The target was an NAD(P)-binding domain-containing protein from leotiomyceta.

Target sequence: MKVLLLGVTGNVGSRLLPALIAHKHQIVGYVRSPNKLSAQVKSNLDSIVVGSATDSAAIKAAILIHNCDAVVNAAGVAAKTPFHSAGDFPAIFAAVVKAATEAGRERKAPIRCWLMSGFGILDHPKKPHLFVDYIPLFPTHKPNYQLIKSYAADDLAWSLFCANELIPKYDTPQYPAPADCSANNLVVQADSPPAWSNKFCKIPLIGGYLNVMAQAQEYFAVLENIVDMIAADLEKGLNSEYVGKRVGVKEKSKFQ

Starting binder: MKFDKEEFRKSVKKFIQAAADKLIKIAKKAKKSGIYSDELADEVLKELEKIKKYDPQKYYFEE

Here is the predicted structure of the unmutated complex.
Amino acid sequence: MKVLLLGVTGNVGSRLLPALIAHKHQIVGYVRSPNKLSAQVKSNLDSIVVGSATDSAAIKAAILIHNCDAVVNAAGVAAKTPFHSAGDFPAIFAAVVKAATEAGRERKAPIRCWLMSGFGILDHPKKPHLFVDYIPLFPTHKPNYQLIKSYAADDLAWSLFCANELIPKYDTPQYPAPADCSANNLVVQADSPPAWSNKFCKIPLIGGYLNVMAQAQEYFAVLENIVDMIAADLEKGLNSEYVGKRVGVKEKSKFQ
Amino acid sequence: MKFDKEEFRKSVKKFIQAAADKLIKIAKKAKKSGIYSDELADEVLKELEKIKKYDPQKYYFEE
Repeated sequence: MKVLLLGVTGNVGSRLLPALIAHKHQIVGYVRSPNKLSAQVKSNLDSIVVGSATDSAAIKAAILIHNCDAVVNAAGVAAKTPFHSAGDFPAIFAAVVKAATEAGRERKAPIRCWLMSGFGILDHPKKPHLFVDYIPLFPTHKPNYQLIKSYAADDLAWSLFCANELIPKYDTPQYPAPADCSANNLVVQADSPPAWSNKFCKIPLIGGYLNVMAQAQEYFAVLENIVDMIAADLEKGLNSEYVGKRVGVKEKSKFQ
Repeated sequence: MKFDKEEFRKSVKKFIQAAADKLIKIAKKAKKSGIYSDELADEVLKELEKIKKYDPQKYYFEE
């Protein structure tokens, strides 16, 4: 696909770029400061668009002018503290959703869109609650999910990536993308966490909270694995089973 | 501006430790009152101590 990538220089976006290249995507970089791009990053971008990630009109124009059929939003920092929204992450999320939706309408085909989110907005497997109701961390992700969940696939072909902390295997982005990091290292599931255990749920008084706290720690993910999963999924385009879904992952092995 | 991963991770860890400490107090009270058997209380307290010591960096890459 032709992918507009926001957050190219960030932790996630800098590893998305080599993964997208490995899957034969063309990448348009949407950046605020092109002078901060290394020669290697510039050589791997089909085009560079300069603009603010909160400027929905500029994002929409970039999609249409460069004929992008997909957007990946890895821009912004969800919070500097786990308890409060901080910075421009919600404004960026809303700007990208608006821009991708409007561009899809004008070109008469929905944009395929991946956006970074958090583990807390996945469904509890046995209860009508989100995990954020047990561990109220990263408050930004719930309103962002409430915004986007009303968008039908014909308006925006969205997916929210929902994981805990993303841990890089390599200290720097690797070119080519590392062969030992792939989607095959992950179990992937829509809307709820894959392979969830309810081992402690029936313990009186605290069982529900104990179980969530014990299980949530099993869902930290290797960054290079998840960006490969997103890049591989983009090959499916609008036929992806994850269109309109929150997407959770679990590492198949702790020592890969 | 770079995201300060160490300060962020430290804040999350501190919250999880405080939440686990609250549950440890409840589990110890449940042991004293007989709501938990000694065996159940020991299993619950062991799991809560494991949660307090969890380090995702060690979990994925140092075993």

All structures and effects on binding were computed, not measured.

Round 1 made Y54H in a binder loop, where the tyrosine lay against target Q217 and F220 and hydrogen-bonded to the Q217 backbone. The ranking barely moved, so the starting design remained the template. In a shifted pose, histidine still touched Q217 but bonded to target E165, suggesting that gains and losses cancelled.

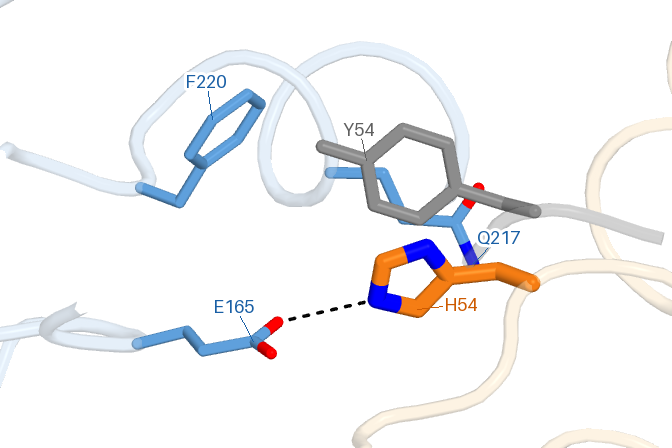
Y54H, with the old side chain gray, the new one orange, and target E165, Q217 and F220 blue. These views use one predicted model apiece and draw its polar contacts as dashes; the text counts only contacts that most of the models share.

Round 2 tried V12I in the first helix, where valine touched target P82 and F138. Predicted affinity was essentially unchanged. Isoleucine met the same residues, its extra carbon finding no new partner.

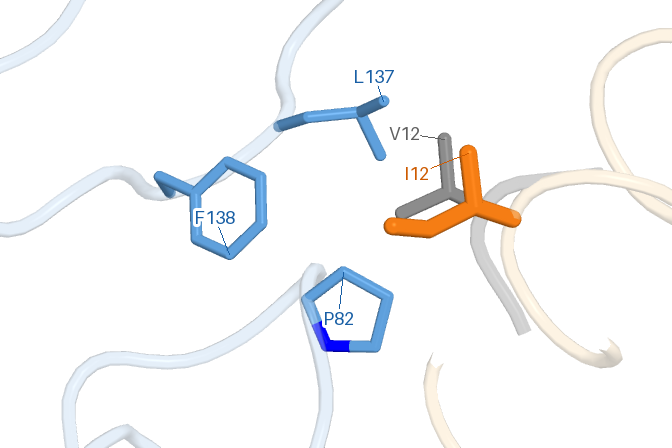
V12I beside target P82, L137 and F138.

Round 3 combined A20M, L23V and Y60R. A20 had grazed target M213, L23 had touched I206, and Y60 had rested on I167, F220 and E251, bonding to the F220 backbone. The design ranked lower. Binder M20 and V23 reached target Y209, but R60 only brushed F255. Losing the tyrosine's contacts may have outweighed those gains, though no mutation was tested alone.

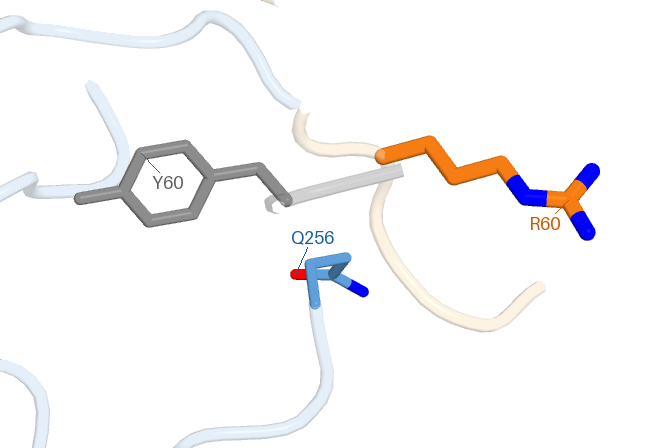
Y60R near target Q256, with the old binder overlaid on the new pose.

Round 4 brought F8M, Y54H and Q57N. F8, in the first helix, had contacted target A79, K80, T81 and F138, Y54 had met Q217 and F220, and Q57 had skimmed I167. Predicted affinity increased, and this became the template. M8 kept the ring's partners and added target P82, while H54 touched only Q217 and N57 had no lasting contact. Flexible methionine may have fitted these target loops better, but its share was not isolated, and Y54H alone had been neutral.

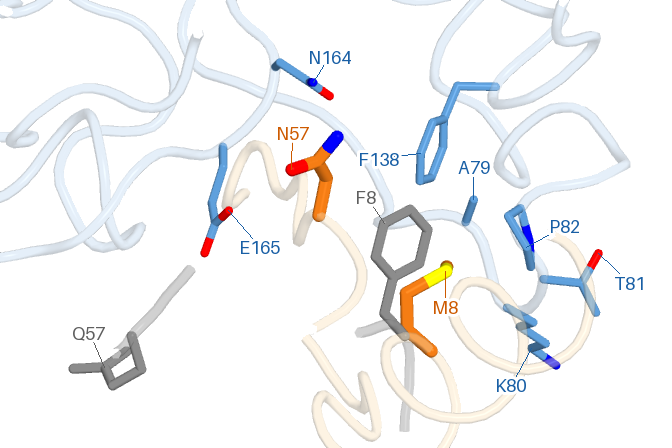
F8M and Q57N with target A79 to P82, F138, N164 and E165.

Round 5 made the reversion N57Q in the third helix, where asparagine had no stable partner. It ranked level with the template. Glutamine again just reached target I167, so this position probably contributed little to the previous gain.

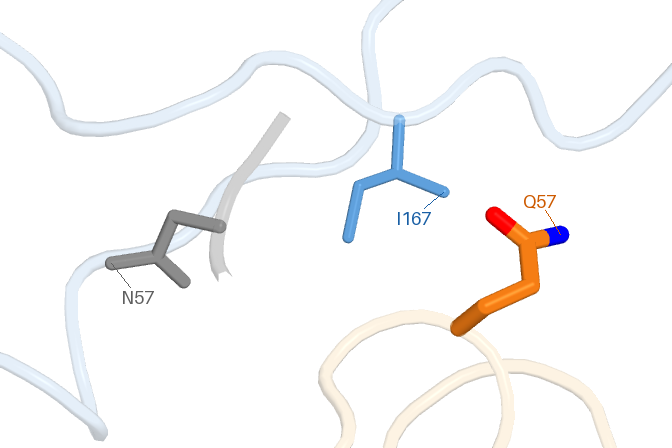
N57Q near target I167, with the old binder overlaid on the new pose.

Round 6 introduced M1G, Y60H and E62G, all at positions without steady target contact in this template. Predicted affinity stayed about the same. H60 met target N164 and the glycines found no partners, consistent with loosely engaged chain ends.

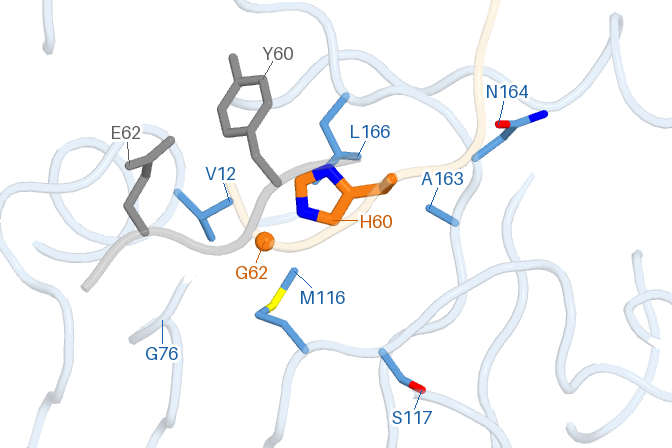
Y60H and E62G near target A163, N164 and L166, with the old binder overlaid on the new pose.

Round 7 tested A19L, I51N and N57R. A19 had touched target M213, I51 had covered M213 and A214 while its backbone bonded to Q217, and N57 had been unengaged. The rank was much the same. L19 added target I135, N51 made a further hydrogen bond to Q217, and R57 grazed E165 and I167. A polar residue against nonpolar M213 and A214 may have offset the extra packing.

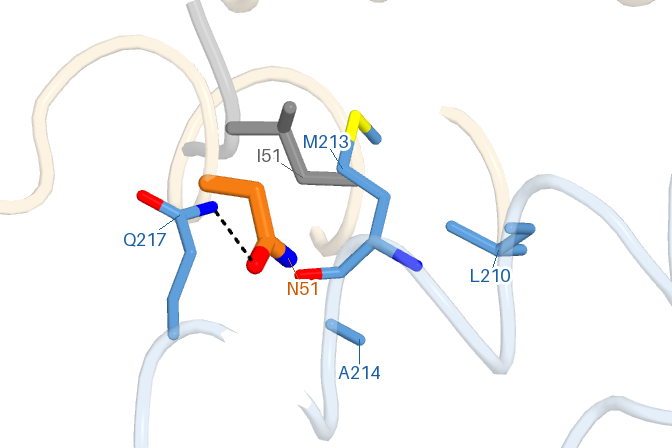
I51N among target L210, M213, A214 and Q217.

Round 8 made V44L in the second helix, where valine rested on target I203. No clear change in predicted affinity followed. Leucine also reached target F200 and I206, so the site apparently accepted a slightly larger side chain without rewarding it.

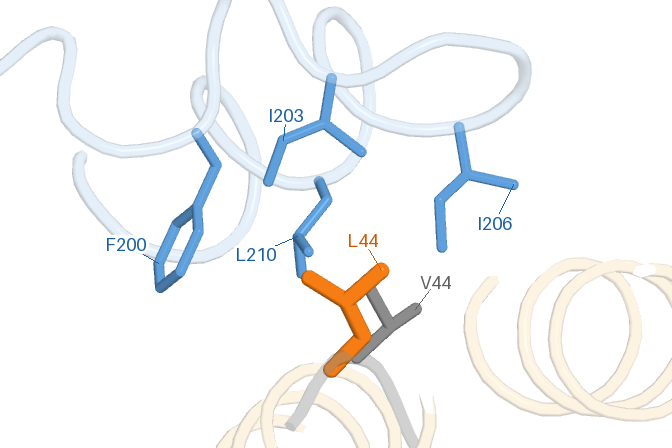
V44L with target F200, I203, I206 and L210.

Round 9 combined M8H, Y36E and E47M. M8 had lain along target A79 to P82 and F138. Y36, in a binder loop, had covered target I203 and P204 and bonded to the P204 backbone, while E47 had touched F200, L210 and A214. The design ranked far lower. It could not be placed reliably, so its contacts were unknown. Putting histidine and charged glutamate against largely nonpolar patches was a plausible cause.

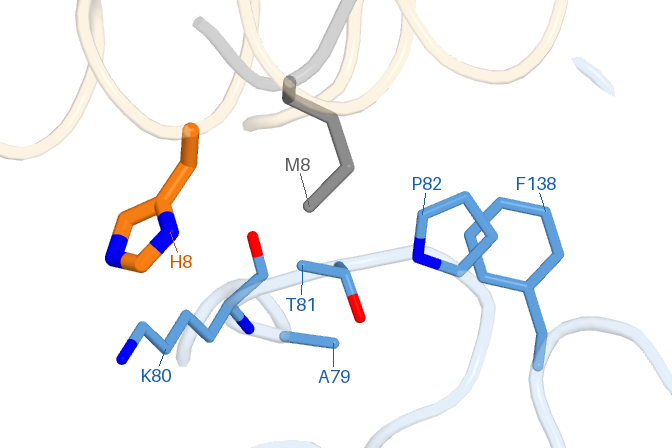
M8H with target A79 to P82 and F138.

Round 10 tried M1Y, M8I and Y36L. M1 had no steady partner, M8 had spanned the target's A79 to P82 loop and F138, and Y36 had held I203 and P204. Predicted affinity decreased sharply. Y1 stayed unengaged, I8 kept only target K80 and F138, and L36 touched P204 without the hydrogen bond. Hydrophobicity alone seemed insufficient at position 8, position 36 or both.

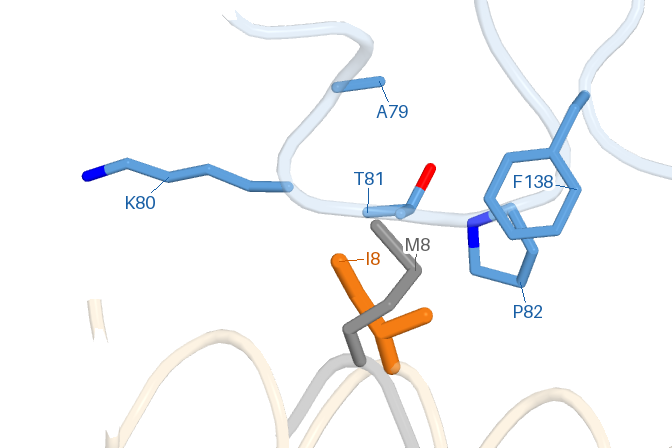
M8I beside target A79 to P82 and F138.

Round 11 made I51L in the second helix, where isoleucine touched target M213 and A214 and bonded through its backbone to Q217. This ranked lower. Leucine contacted M213 and Q217 but lost A214 and the bond, while binder F15 and L40 parted from target P136 and I203, respectively. As the two side chains are isomers, shape probably made the difference.

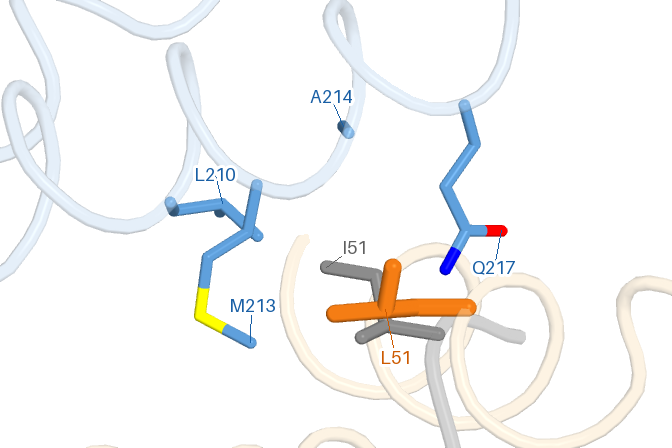
I51L among target L210, M213, A214 and Q217.

Round 12 brought Y36I, H54Q and P56N. Y36 had engaged target I203 and P204, H54 had touched Q217, and P56 had brushed E165. A large decrease in predicted affinity followed, with no dependable pose to explain it. Losing the tyrosine's ring and hydroxyl was one suspect, and losing proline's rigidity another.

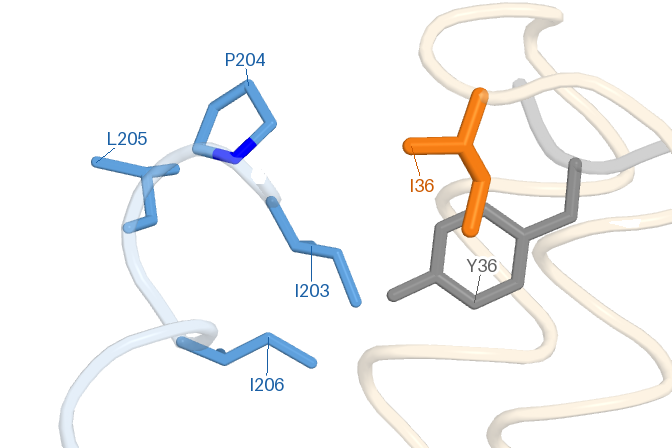
Y36I with target I203 to I206.

Round 13 tested V44Y, N57V and Y60S. V44 had touched target I203, while the other two lacked stable contacts. The variant ranked far below the template, and its placement was uncertain. Since positions 57 and 60 had tolerated other changes in this template, the likeliest explanation was that tyrosine was too bulky or polar where leucine had fitted.

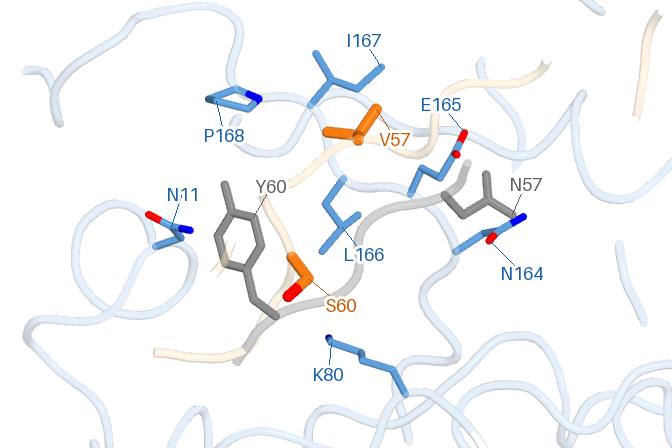
Y60S and N57V near target N164 to P168.

Round 14 made A19M in the first helix, where alanine touched only target M213. The design ranked higher and became the template. Methionine bridged target I135, Y209 and M213, and binder V12 and I16 gained target L137 and I135, respectively, although binder I51 lost its backbone bond to Q217. The long side chain probably filled a hydrophobic gap. Leucine, tried alongside other mutations in round 7, had not reached Y209.

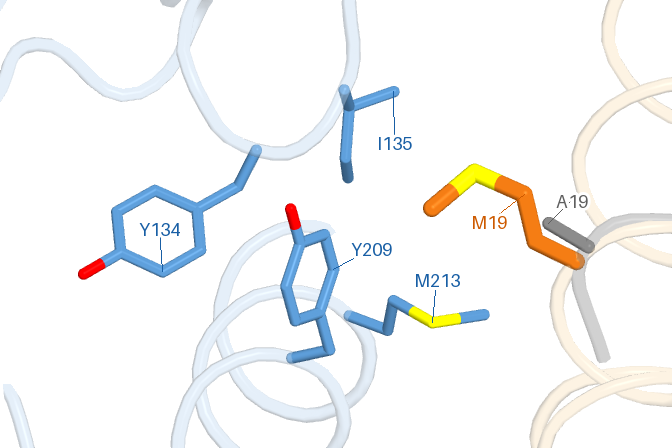
A19M among target Y134, I135, Y209 and M213.

Round 15 combined M8L, R9K and Y60I. M8 had contacted target A79 to P82 and F138, and R9 had formed a salt bridge with E165. In this template Y60 again lay on target I167, F220 and E251, bonding to the E218 and F220 backbones. Predicted affinity held roughly steady, and the template was retained. L8 lost target A79 and K80, K9 preserved the salt bridge, and I60 touched I167, F220 and A221 without hydrogen bonds. The remaining packing and charge pairing apparently sufficed.

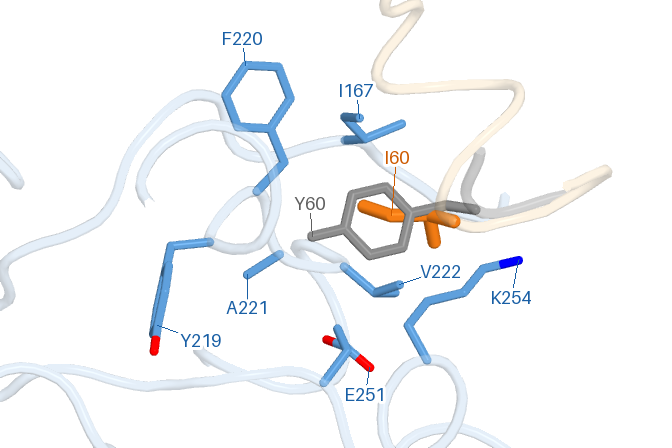
Y60I with target I167, F220, A221 and E251.

The best design came from round 14 and carried F8M, A19M, Y54H and Q57N. It ranked far higher than the start, with a confidently predicted interface.

Final binder: MKFDKEEMRKSVKKFIQAMADKLIKIAKKAKKSGIYSDELADEVLKELEKIKKHDPNKYYFEE

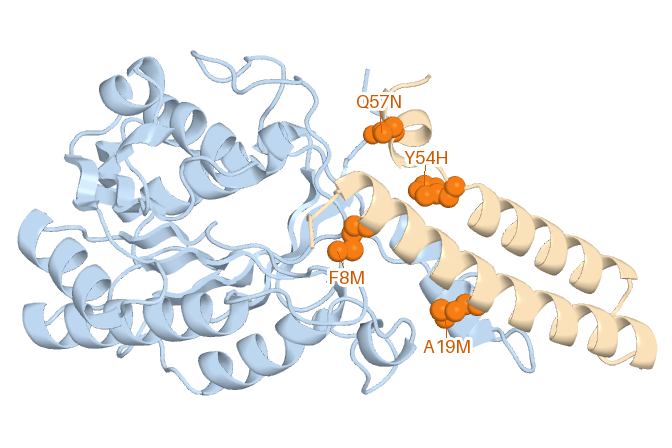
The final complex, with the target pale blue, the binder pale orange, and side chains that differ from the start as orange spheres.

The predictions favored well-shaped hydrophobic contacts. The clearest gain was methionine at binder position 19, joining target I135, Y209 and M213. At position 8, against the target's A79 to P82 loop and F138, methionine accompanied a gain and leucine appeared tolerated, whereas histidine and isoleucine occurred only in much lower-ranked combinations. Position 51 preferred isoleucine to leucine against target M213 and A214. Position 12 accepted valine or isoleucine, position 44 valine or leucine, and position 9 arginine or lysine opposite target E165.

The predictions also favored keeping binder Y36 on target I203 and P204: every design without it ranked far lower, though each carried other mutations. Tyrosine at 44 and arginine at 60 looked best avoided, with the same caveat. Positions 1, 54, 57 and 62 seemed more forgiving, and extra contacts did not by themselves ensure higher predicted affinity.